How can a small helical protein cover a greasy patch when much of the surface around it is charged or polar? That was the chemical problem posed by this site on glutathione transferase lambda 2, from flowering plants (Mesangiospermae), where leucine, isoleucine and phenylalanine lay among acids, serines and arginines.

The target had this sequence: MQDPDKRQFAEELLSYTDSFNKGVITSFKADGMNDAGAAFDYIEMALSKFDDGPFFLGQFSLVDIAYAPFIERFQPFLLDVKKYDIKAGRPKLATWIEEMNKNEAYKQTSLDPEEYIATYKKRFLAQL

The starting minibinder, 92 residues long, had this one: SDDDDDEERKAAMREEIDEVEEALDDGDLEEAATGAVVLLLIAHSGSPSDVSKKEVRKSKAKVKALLKQLSDLKDIRGIIKTILAKQREKAQ

Here is the predicted structure of the unmutated complex.
Amino acid sequence: MQDPDKRQFAEELLSYTDSFNKGVITSFKADGMNDAGAAFDYIEMALSKFDDGPFFLGQFSLVDIAYAPFIERFQPFLLDVKKYDIKAGRPKLATWIEEMNKNEAYKQTSLDPEEYIATYKKRFLAQL
Amino acid sequence: SDDDDDEERKAAMREEIDEVEEALDDGDLEEAATGAVVLLLIAHSGSPSDVSKKEVRKSKAKVKALLKQLSDLKDIRGIIKTILAKQREKAQ
């Protein structure tokens, strides 16, 4: 990508994956959703940064590819286990999810949401 | 145990880091970018099965298919190196 602002923001977002995942995973066993909410609010704000399209850098980029597997796993798990809809109050994230689901390569390679839910329940909630 | 899972995750990360560095040295940016994204997934995987060689291969195929939709990979070399540097520290 040749735009310096987009390049810098891409590096920030790819570095943020550590904090994003930590915040969301911490909320799996917590009574509240504060850490996950902050993580999703951050990427909601990030999706507003550029106005030339619905993706993290406006146009489809490596950043979307990097975040897609995490969102694909977290969305169904949090809805099922915590009754937490990550799209609620987050119109940019809702649009991003819709646009990613139009991508045929992404759709053809996505796992069944029930498989993600079962895997994450086994790892994070099995000790009950 | 959680300690055994962490060591398995770190070993898979180290293997992937080496493959990404080799791809960068060879100038294969598609392979390097594929490995860098899969490295992020390994680093934050939910279970040991997410880091198996079978699951890594499946993840790479998925990421590579998405990367083919990007028009030019030349400008992402620096981004790949940034990912490697951060994840190398975590895999120690």

The structures, like every gain, loss and neutral result described here, were computed rather than measured.

At the outset, the binder's Val37, Leu66, Leu67 and Leu70 gathered around target Ile65. Binder His44, Lys86 and Lys90 engaged target Asp18, and binder Lys62 formed a salt bridge with target Glu72. Each round applied substitutions to the best binder so far, which we will call the baseline.

Round one combined R9K, L67N and I79V, and predicted affinity decreased sharply. In the binder's third helix, Leu67 had rested on target Ile65, which asparagine only grazed. In its fourth, Val79 met target Leu14 in place of Met1 and Glu11. Binder Lys9 made no lasting contact, whereas the arginine had sat near a like charge, target Arg123. Lost hydrophobic packing was a plausible cause, but the three effects could not be separated.

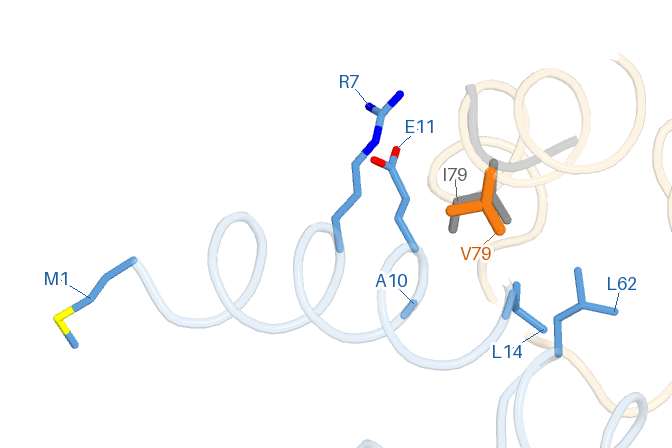
I79V is shown with the old side chain in gray, the new one in orange, and target residues including Met1, Glu11 and Leu14 in blue. These views use one predicted model apiece and draw its polar contacts as dashes; the description keeps to bonds found in a majority of the models.

With L66F, L70H and T82H in round two, the modelled interface deteriorated. Binder Phe66 reached target Phe60 and Met100, and binder His82 hydrogen-bonded to target Ser15 and the Glu11 backbone. In the binder's loop, however, His70 kept only target Phe60, giving up Ser61 and Ile65. That loss may have outweighed the additions, although no substitution was tested alone.

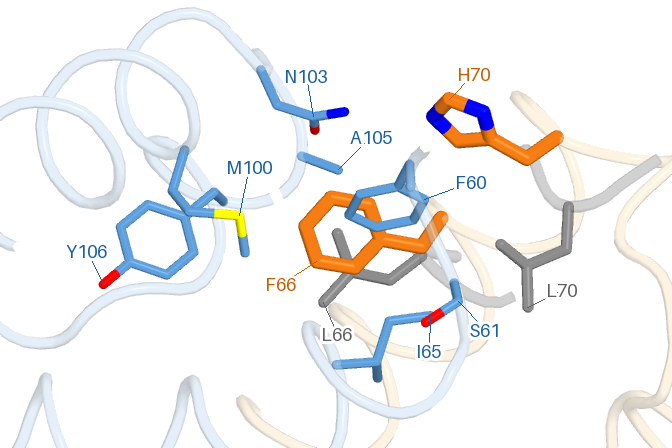
L66F and L70H appear with target residues including Phe60, Ile65 and Tyr106.

Round three, K86I, gave a poorer predicted binder. From the fourth helix, the lysine had formed a salt bridge with target Asp18 and a hydrogen bond to the backbone of target Ser15. Isoleucine leaned on that serine but could supply neither polar interaction, which probably explained the decline.

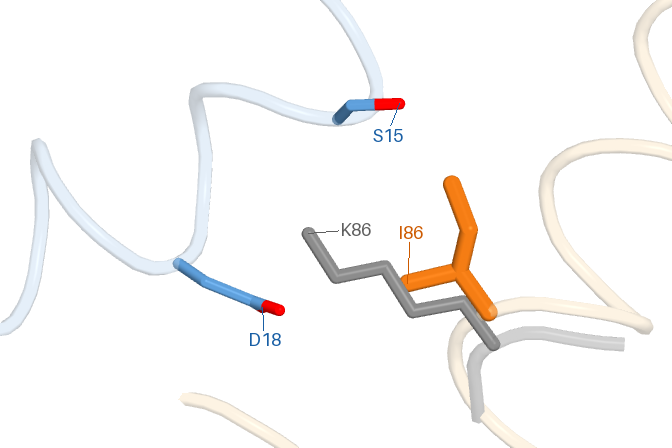
K86I is drawn beside target Ser15 and Asp18.

L41P, in round four, was predicted to destabilize the complex. The leucine, in the binder's second helix, had covered target Pro69 and Phe70, and proline retained only Phe70. Binder Val37 and His44 also lost their packing on target Ile65 and Phe70, respectively. Proline lacks the amide hydrogen that a helix uses, so it may have disturbed the neighboring turns.

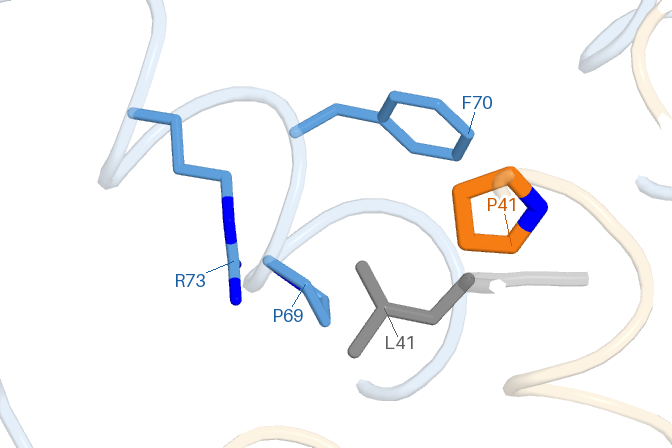
L41P is shown with target Pro69, Phe70 and Arg73.

In round five, L70Q was predicted to diminish binding greatly. The binder's loop leucine had spanned target Phe60, Ser61 and Ile65, while glutamine touched just the serine. Binder Val37 also came away from target Ile65. A polar amide was apparently a poor cover for this largely nonpolar surface.

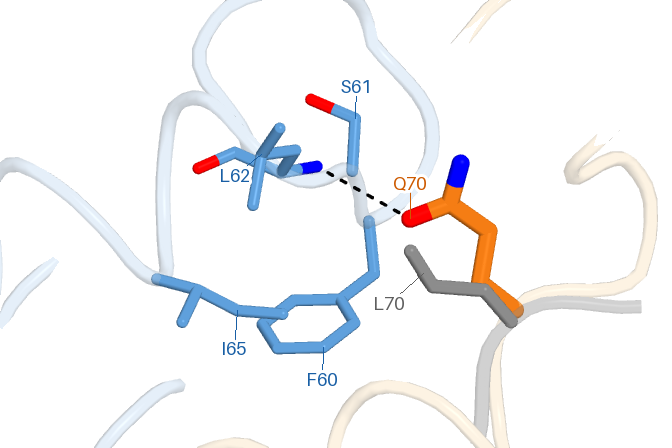
L70Q appears among target Phe60, Ser61, Leu62 and Ile65.

Round six tried K86F, and predicted affinity decreased. The ring lay against target Asp18, but the salt bridge was gone, as was the hydrogen bond to target Ser15. Two differently shaped hydrophobic residues had now fared alike here, suggesting that this spot preferred a polar partner.

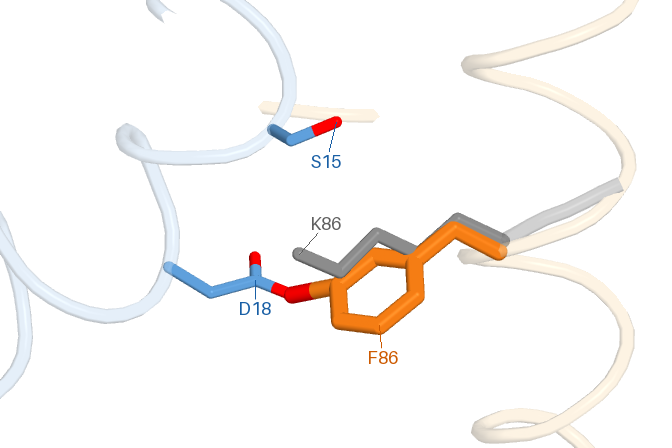
K86F is seen next to target Ser15 and Asp18.

Round seven brought I79L, and the modelled interface improved. Isoleucine in the binder's fourth helix had contacted target Met1 and Glu11, whereas leucine settled among target Ala10, Glu11, Leu14 and Leu62. These side chains are isomers, so the likely explanation was shape: moving the branch one carbon outward seemed to fit the target's nonpolar groups better. I79L was carried forward into the baseline.

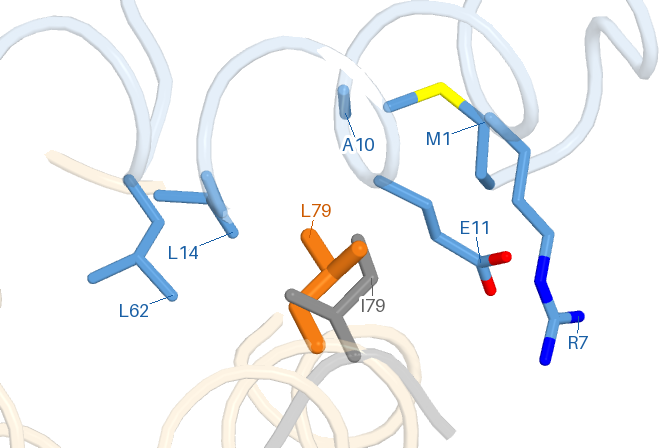
I79L is drawn with target residues including Ala10, Glu11, Leu14 and Leu62.

L40R made round eight's design a much poorer predicted binder. Leu40, in the binder's second helix, had touched target Phe70. Arginine kept that contact and added a hydrogen bond to target Thr17, but binder Lys86 lost its bond to target Ser15 and its packing on target Asp18. Accommodating a long, charged side chain there may have cost more than the new bond returned.

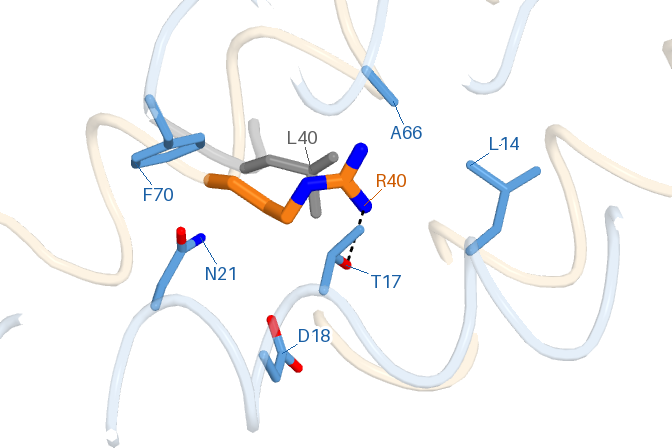
L40R appears with target residues including Thr17, Asp18 and Phe70.

Round nine joined D50P, L66A and I83Y, which together were predicted to destabilize the complex severely. Binder Pro50 lost the loop's contact with target Arg123. Binder Ala66 still reached target Ile65, but no longer Phe60 or Tyr106. Binder Tyr83 merely brushed target Leu14, where isoleucine had packed. All three gave something up, so none could take the blame alone.

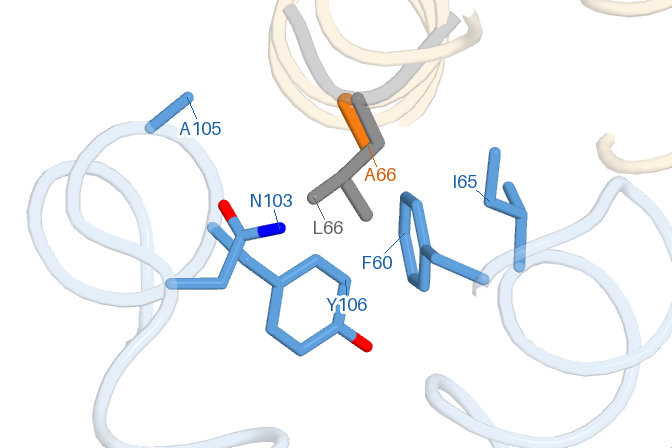
L66A is shown near target residues including Phe60, Ile65 and Tyr106.

After S45Y, E55Y and L66M in round ten, predicted affinity was essentially unchanged. Binder Tyr45 found target Phe70 and Tyr120, where the serine had hardly engaged the target. Binder Tyr55 traded a salt bridge with target Arg73 for a hydrogen bond, and binder Met66 kept the leucine's partners while adding target Ala105. The broader contact brought no net benefit, and the baseline stood.

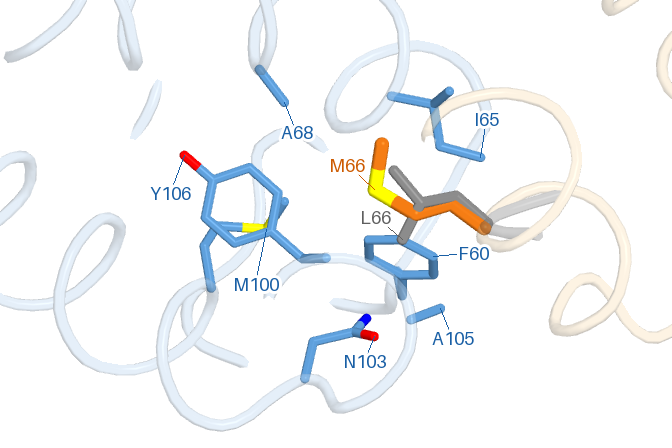
L66M is seen with target residues including Phe60, Ile65, Ala105 and Tyr106.

In round eleven, A33I was predicted to diminish binding. Both old and new side chains, in the second helix, only skimmed target Leu62. Elsewhere, binder Val37 lost target Ala66, and binder Asp75 exchanged target Met1 for a salt bridge with target Arg7. The contacts offered no clear explanation.

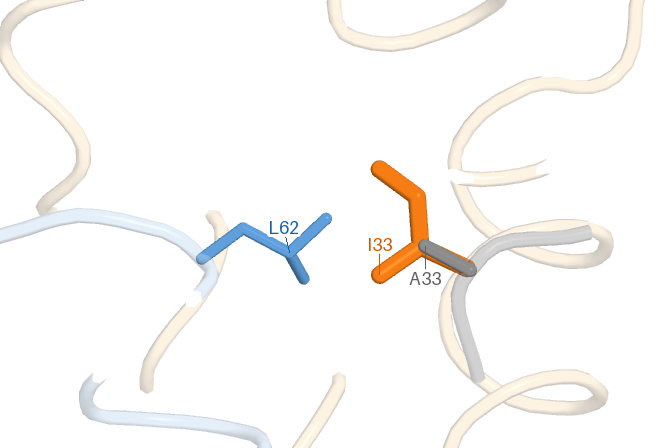
A33I is drawn beside target Leu62.

S47Q, in round twelve, left the modelled interface about as good as before. The longer loop residue lay against target Arg123, which serine had scarcely reached. Contact with so flexible a side chain may have been worth little, and the substitution was not kept.

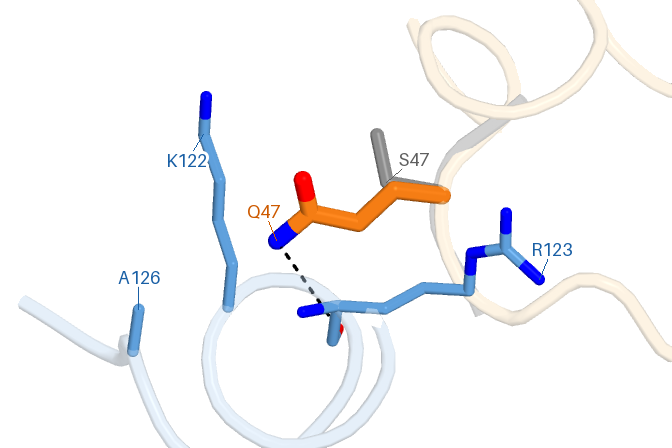
S47Q appears with target Lys122, Arg123 and Ala126.

Round thirteen introduced K86N, with little effect on predicted binding. Asparagine gave up the lysine's packing on target Ser15 and Asp18 but still hydrogen-bonded to the serine. Set beside isoleucine and phenylalanine, this suggested that the hydrogen bond mattered more than the positive charge. The baseline retained its lysine.

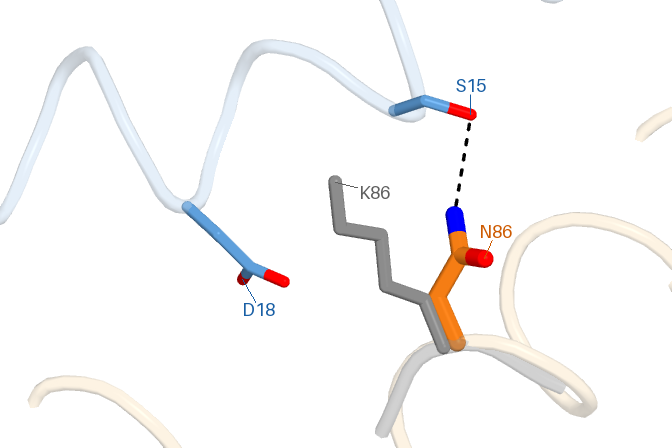
K86N is shown alongside target Ser15 and Asp18.

Round fourteen's L70M produced a comparable predicted binder. Methionine covered target Phe60, Ser61 and Ile65 just as leucine had, although binder Gln69 lost its hydrogen bond to target Asn103. It was not adopted, but the contrast with L70Q supported a need for hydrophobic bulk in this loop.

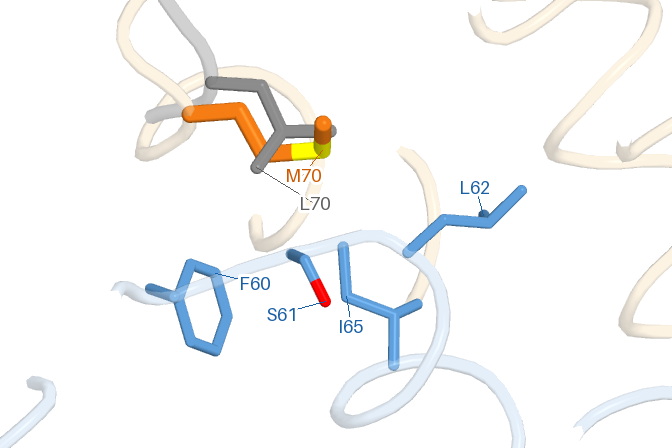
L70M is drawn among target Phe60, Ser61, Leu62 and Ile65.

Round fifteen combined L41E, K62R and K86D, and predicted affinity increased. Binder Glu41 stayed on target Pro69 but released Phe70. Binder Arg62, in the third helix, preserved the lysine's network on the target: a salt bridge with Glu72 and hydrogen bonds to Thr109, Ser110 and the Tyr106 backbone. Binder Asp86 hydrogen-bonded to target Ser15, as asparagine had. Arginine's broad guanidinium group may have served its network better, but the contacts did not clearly explain the gain, and no one substitution could be credited. All three joined I79L in the baseline.

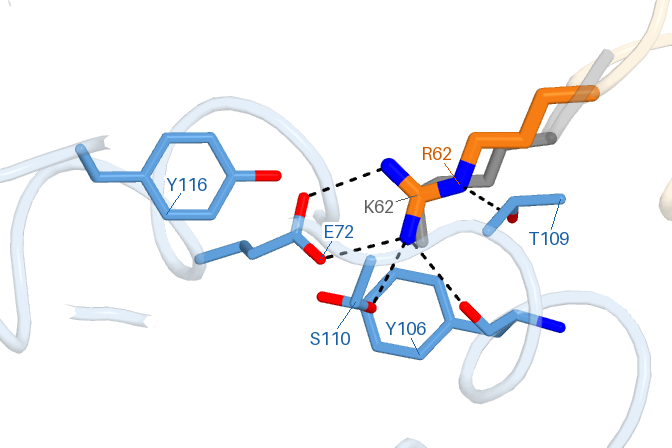
K62R is shown with target Glu72, Tyr106, Thr109, Ser110 and Tyr116.

G46P, in round sixteen, was predicted neither to stabilize nor to destabilize the complex appreciably. The loop glycine had only grazed target Arg123 and Phe124. Proline rested on target Thr119 and Tyr120, and its backbone hydrogen-bonded to target Arg123. However, binder Arg9 now lay near that same arginine, and repulsion may have offset the gains. Glycine stayed.

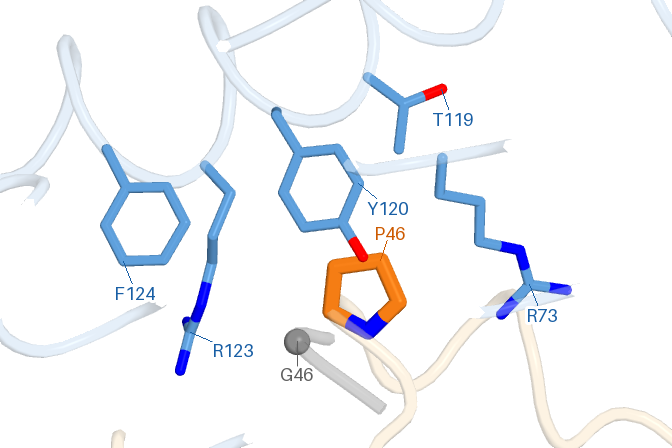
G46P appears near target residues including Thr119, Tyr120 and Arg123.

With S71P in round seventeen, predicted affinity held roughly steady. Neither residue at this loop position kept in contact with the target, although binder Leu66 lost its touch on target Ala105. The loop seemed to tolerate a stiffer backbone without profiting from it, and the baseline remained.

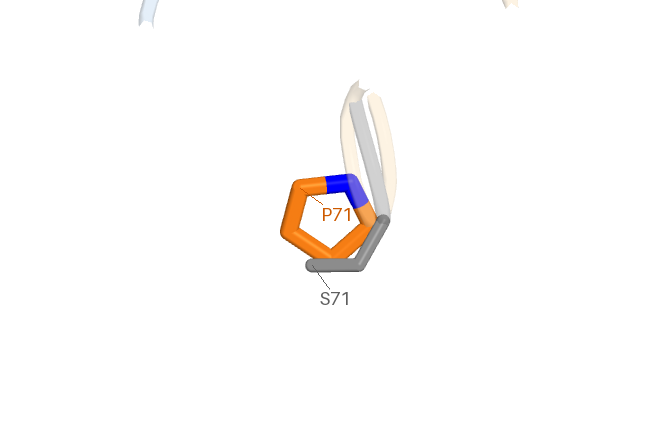
S71P is shown with no target residue close enough to be drawn.

Round eighteen tested Q69D, and the modelled interface was about as favorable as before. At the end of the binder's third helix, aspartate kept both the contact with target Phe60 and the hydrogen bond to target Asn103. Either side chain can accept a hydrogen bond, which probably made them interchangeable. Glutamine was retained.

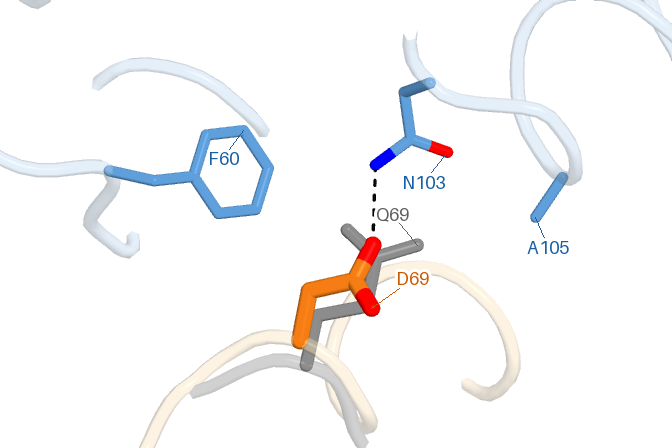
Q69D is drawn with target Phe60, Asn103 and Ala105.

In round nineteen, D5E, G46P and S71P made no appreciable difference to predicted binding. Binder Glu5, in the first helix, formed a salt bridge with target Arg123, where aspartate had lacked a stable partner. Binder Pro46 repeated its earlier contacts, binder Pro71 had none, and binder Arg9 again approached target Arg123. Even with the added ion pair, these substitutions did not displace the baseline.

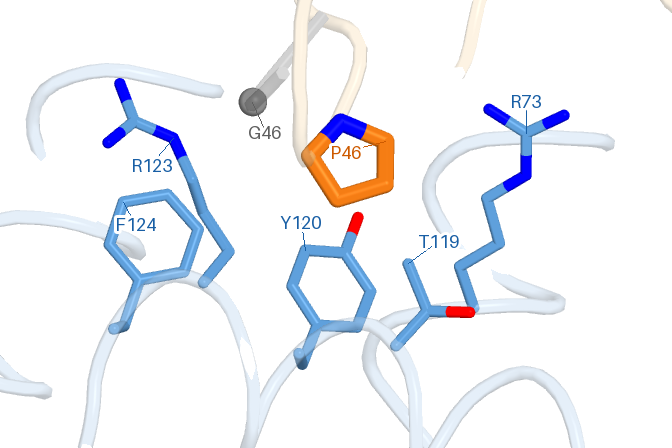
G46P is seen with target Arg73, Thr119, Tyr120, Arg123 and Phe124.

The best design overall was therefore that of round fifteen, carrying L41E, K62R, I79L and K86D. It was a better predicted binder than the start, and its interface was modelled with confidence.

Its sequence was: SDDDDDEERKAAMREEIDEVEEALDDGDLEEAATGAVVLLEIAHSGSPSDVSKKEVRKSKARVKALLKQLSDLKDIRGLIKTILADQREKAQ

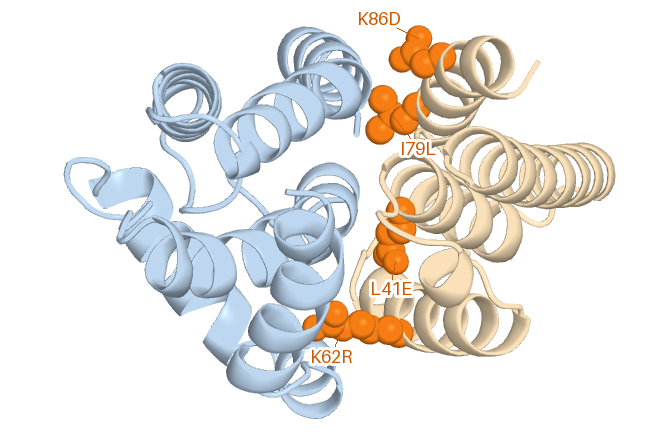
The whole final complex is shown with the target in pale blue, the binder in pale orange, and the side chains that differ from the start as orange spheres.

So what did this target want from a binder? The predictions favored, first, a well-fitted hydrophobic center, with binder Val37, Leu66, Leu67 and Leu70 around target Ile65. The evidence was clearest at binder position 70, where leucine or methionine served and glutamine was very costly. On the fourth helix, they favored leucine over isoleucine at position 79, reaching target Leu14 and Leu62, with binder Ile83 alongside.

Around that center, they favored polar partners. Binder position 62 carried a long, positive side chain for target Glu72 and the nearby hydroxyl groups, arginine in the best design. Binder position 86 did best with a residue able to hydrogen-bond to target Ser15, whether lysine, asparagine or, in combination, aspartate. Binder His44, Gln87 and Lys90 engaged target Asp18, although those positions were never varied.

The predictions argued against hydrophobic residues at binder position 86, proline at 41, arginine at 40 and isoleucine at 33. Less certainly, because they came with other substitutions, they also argued against alanine at 66 and asparagine at 67. Extra contacts around target Arg123 bought little, and the predictions instead favored keeping the nonpolar patch closely covered and its polar neighbors paired.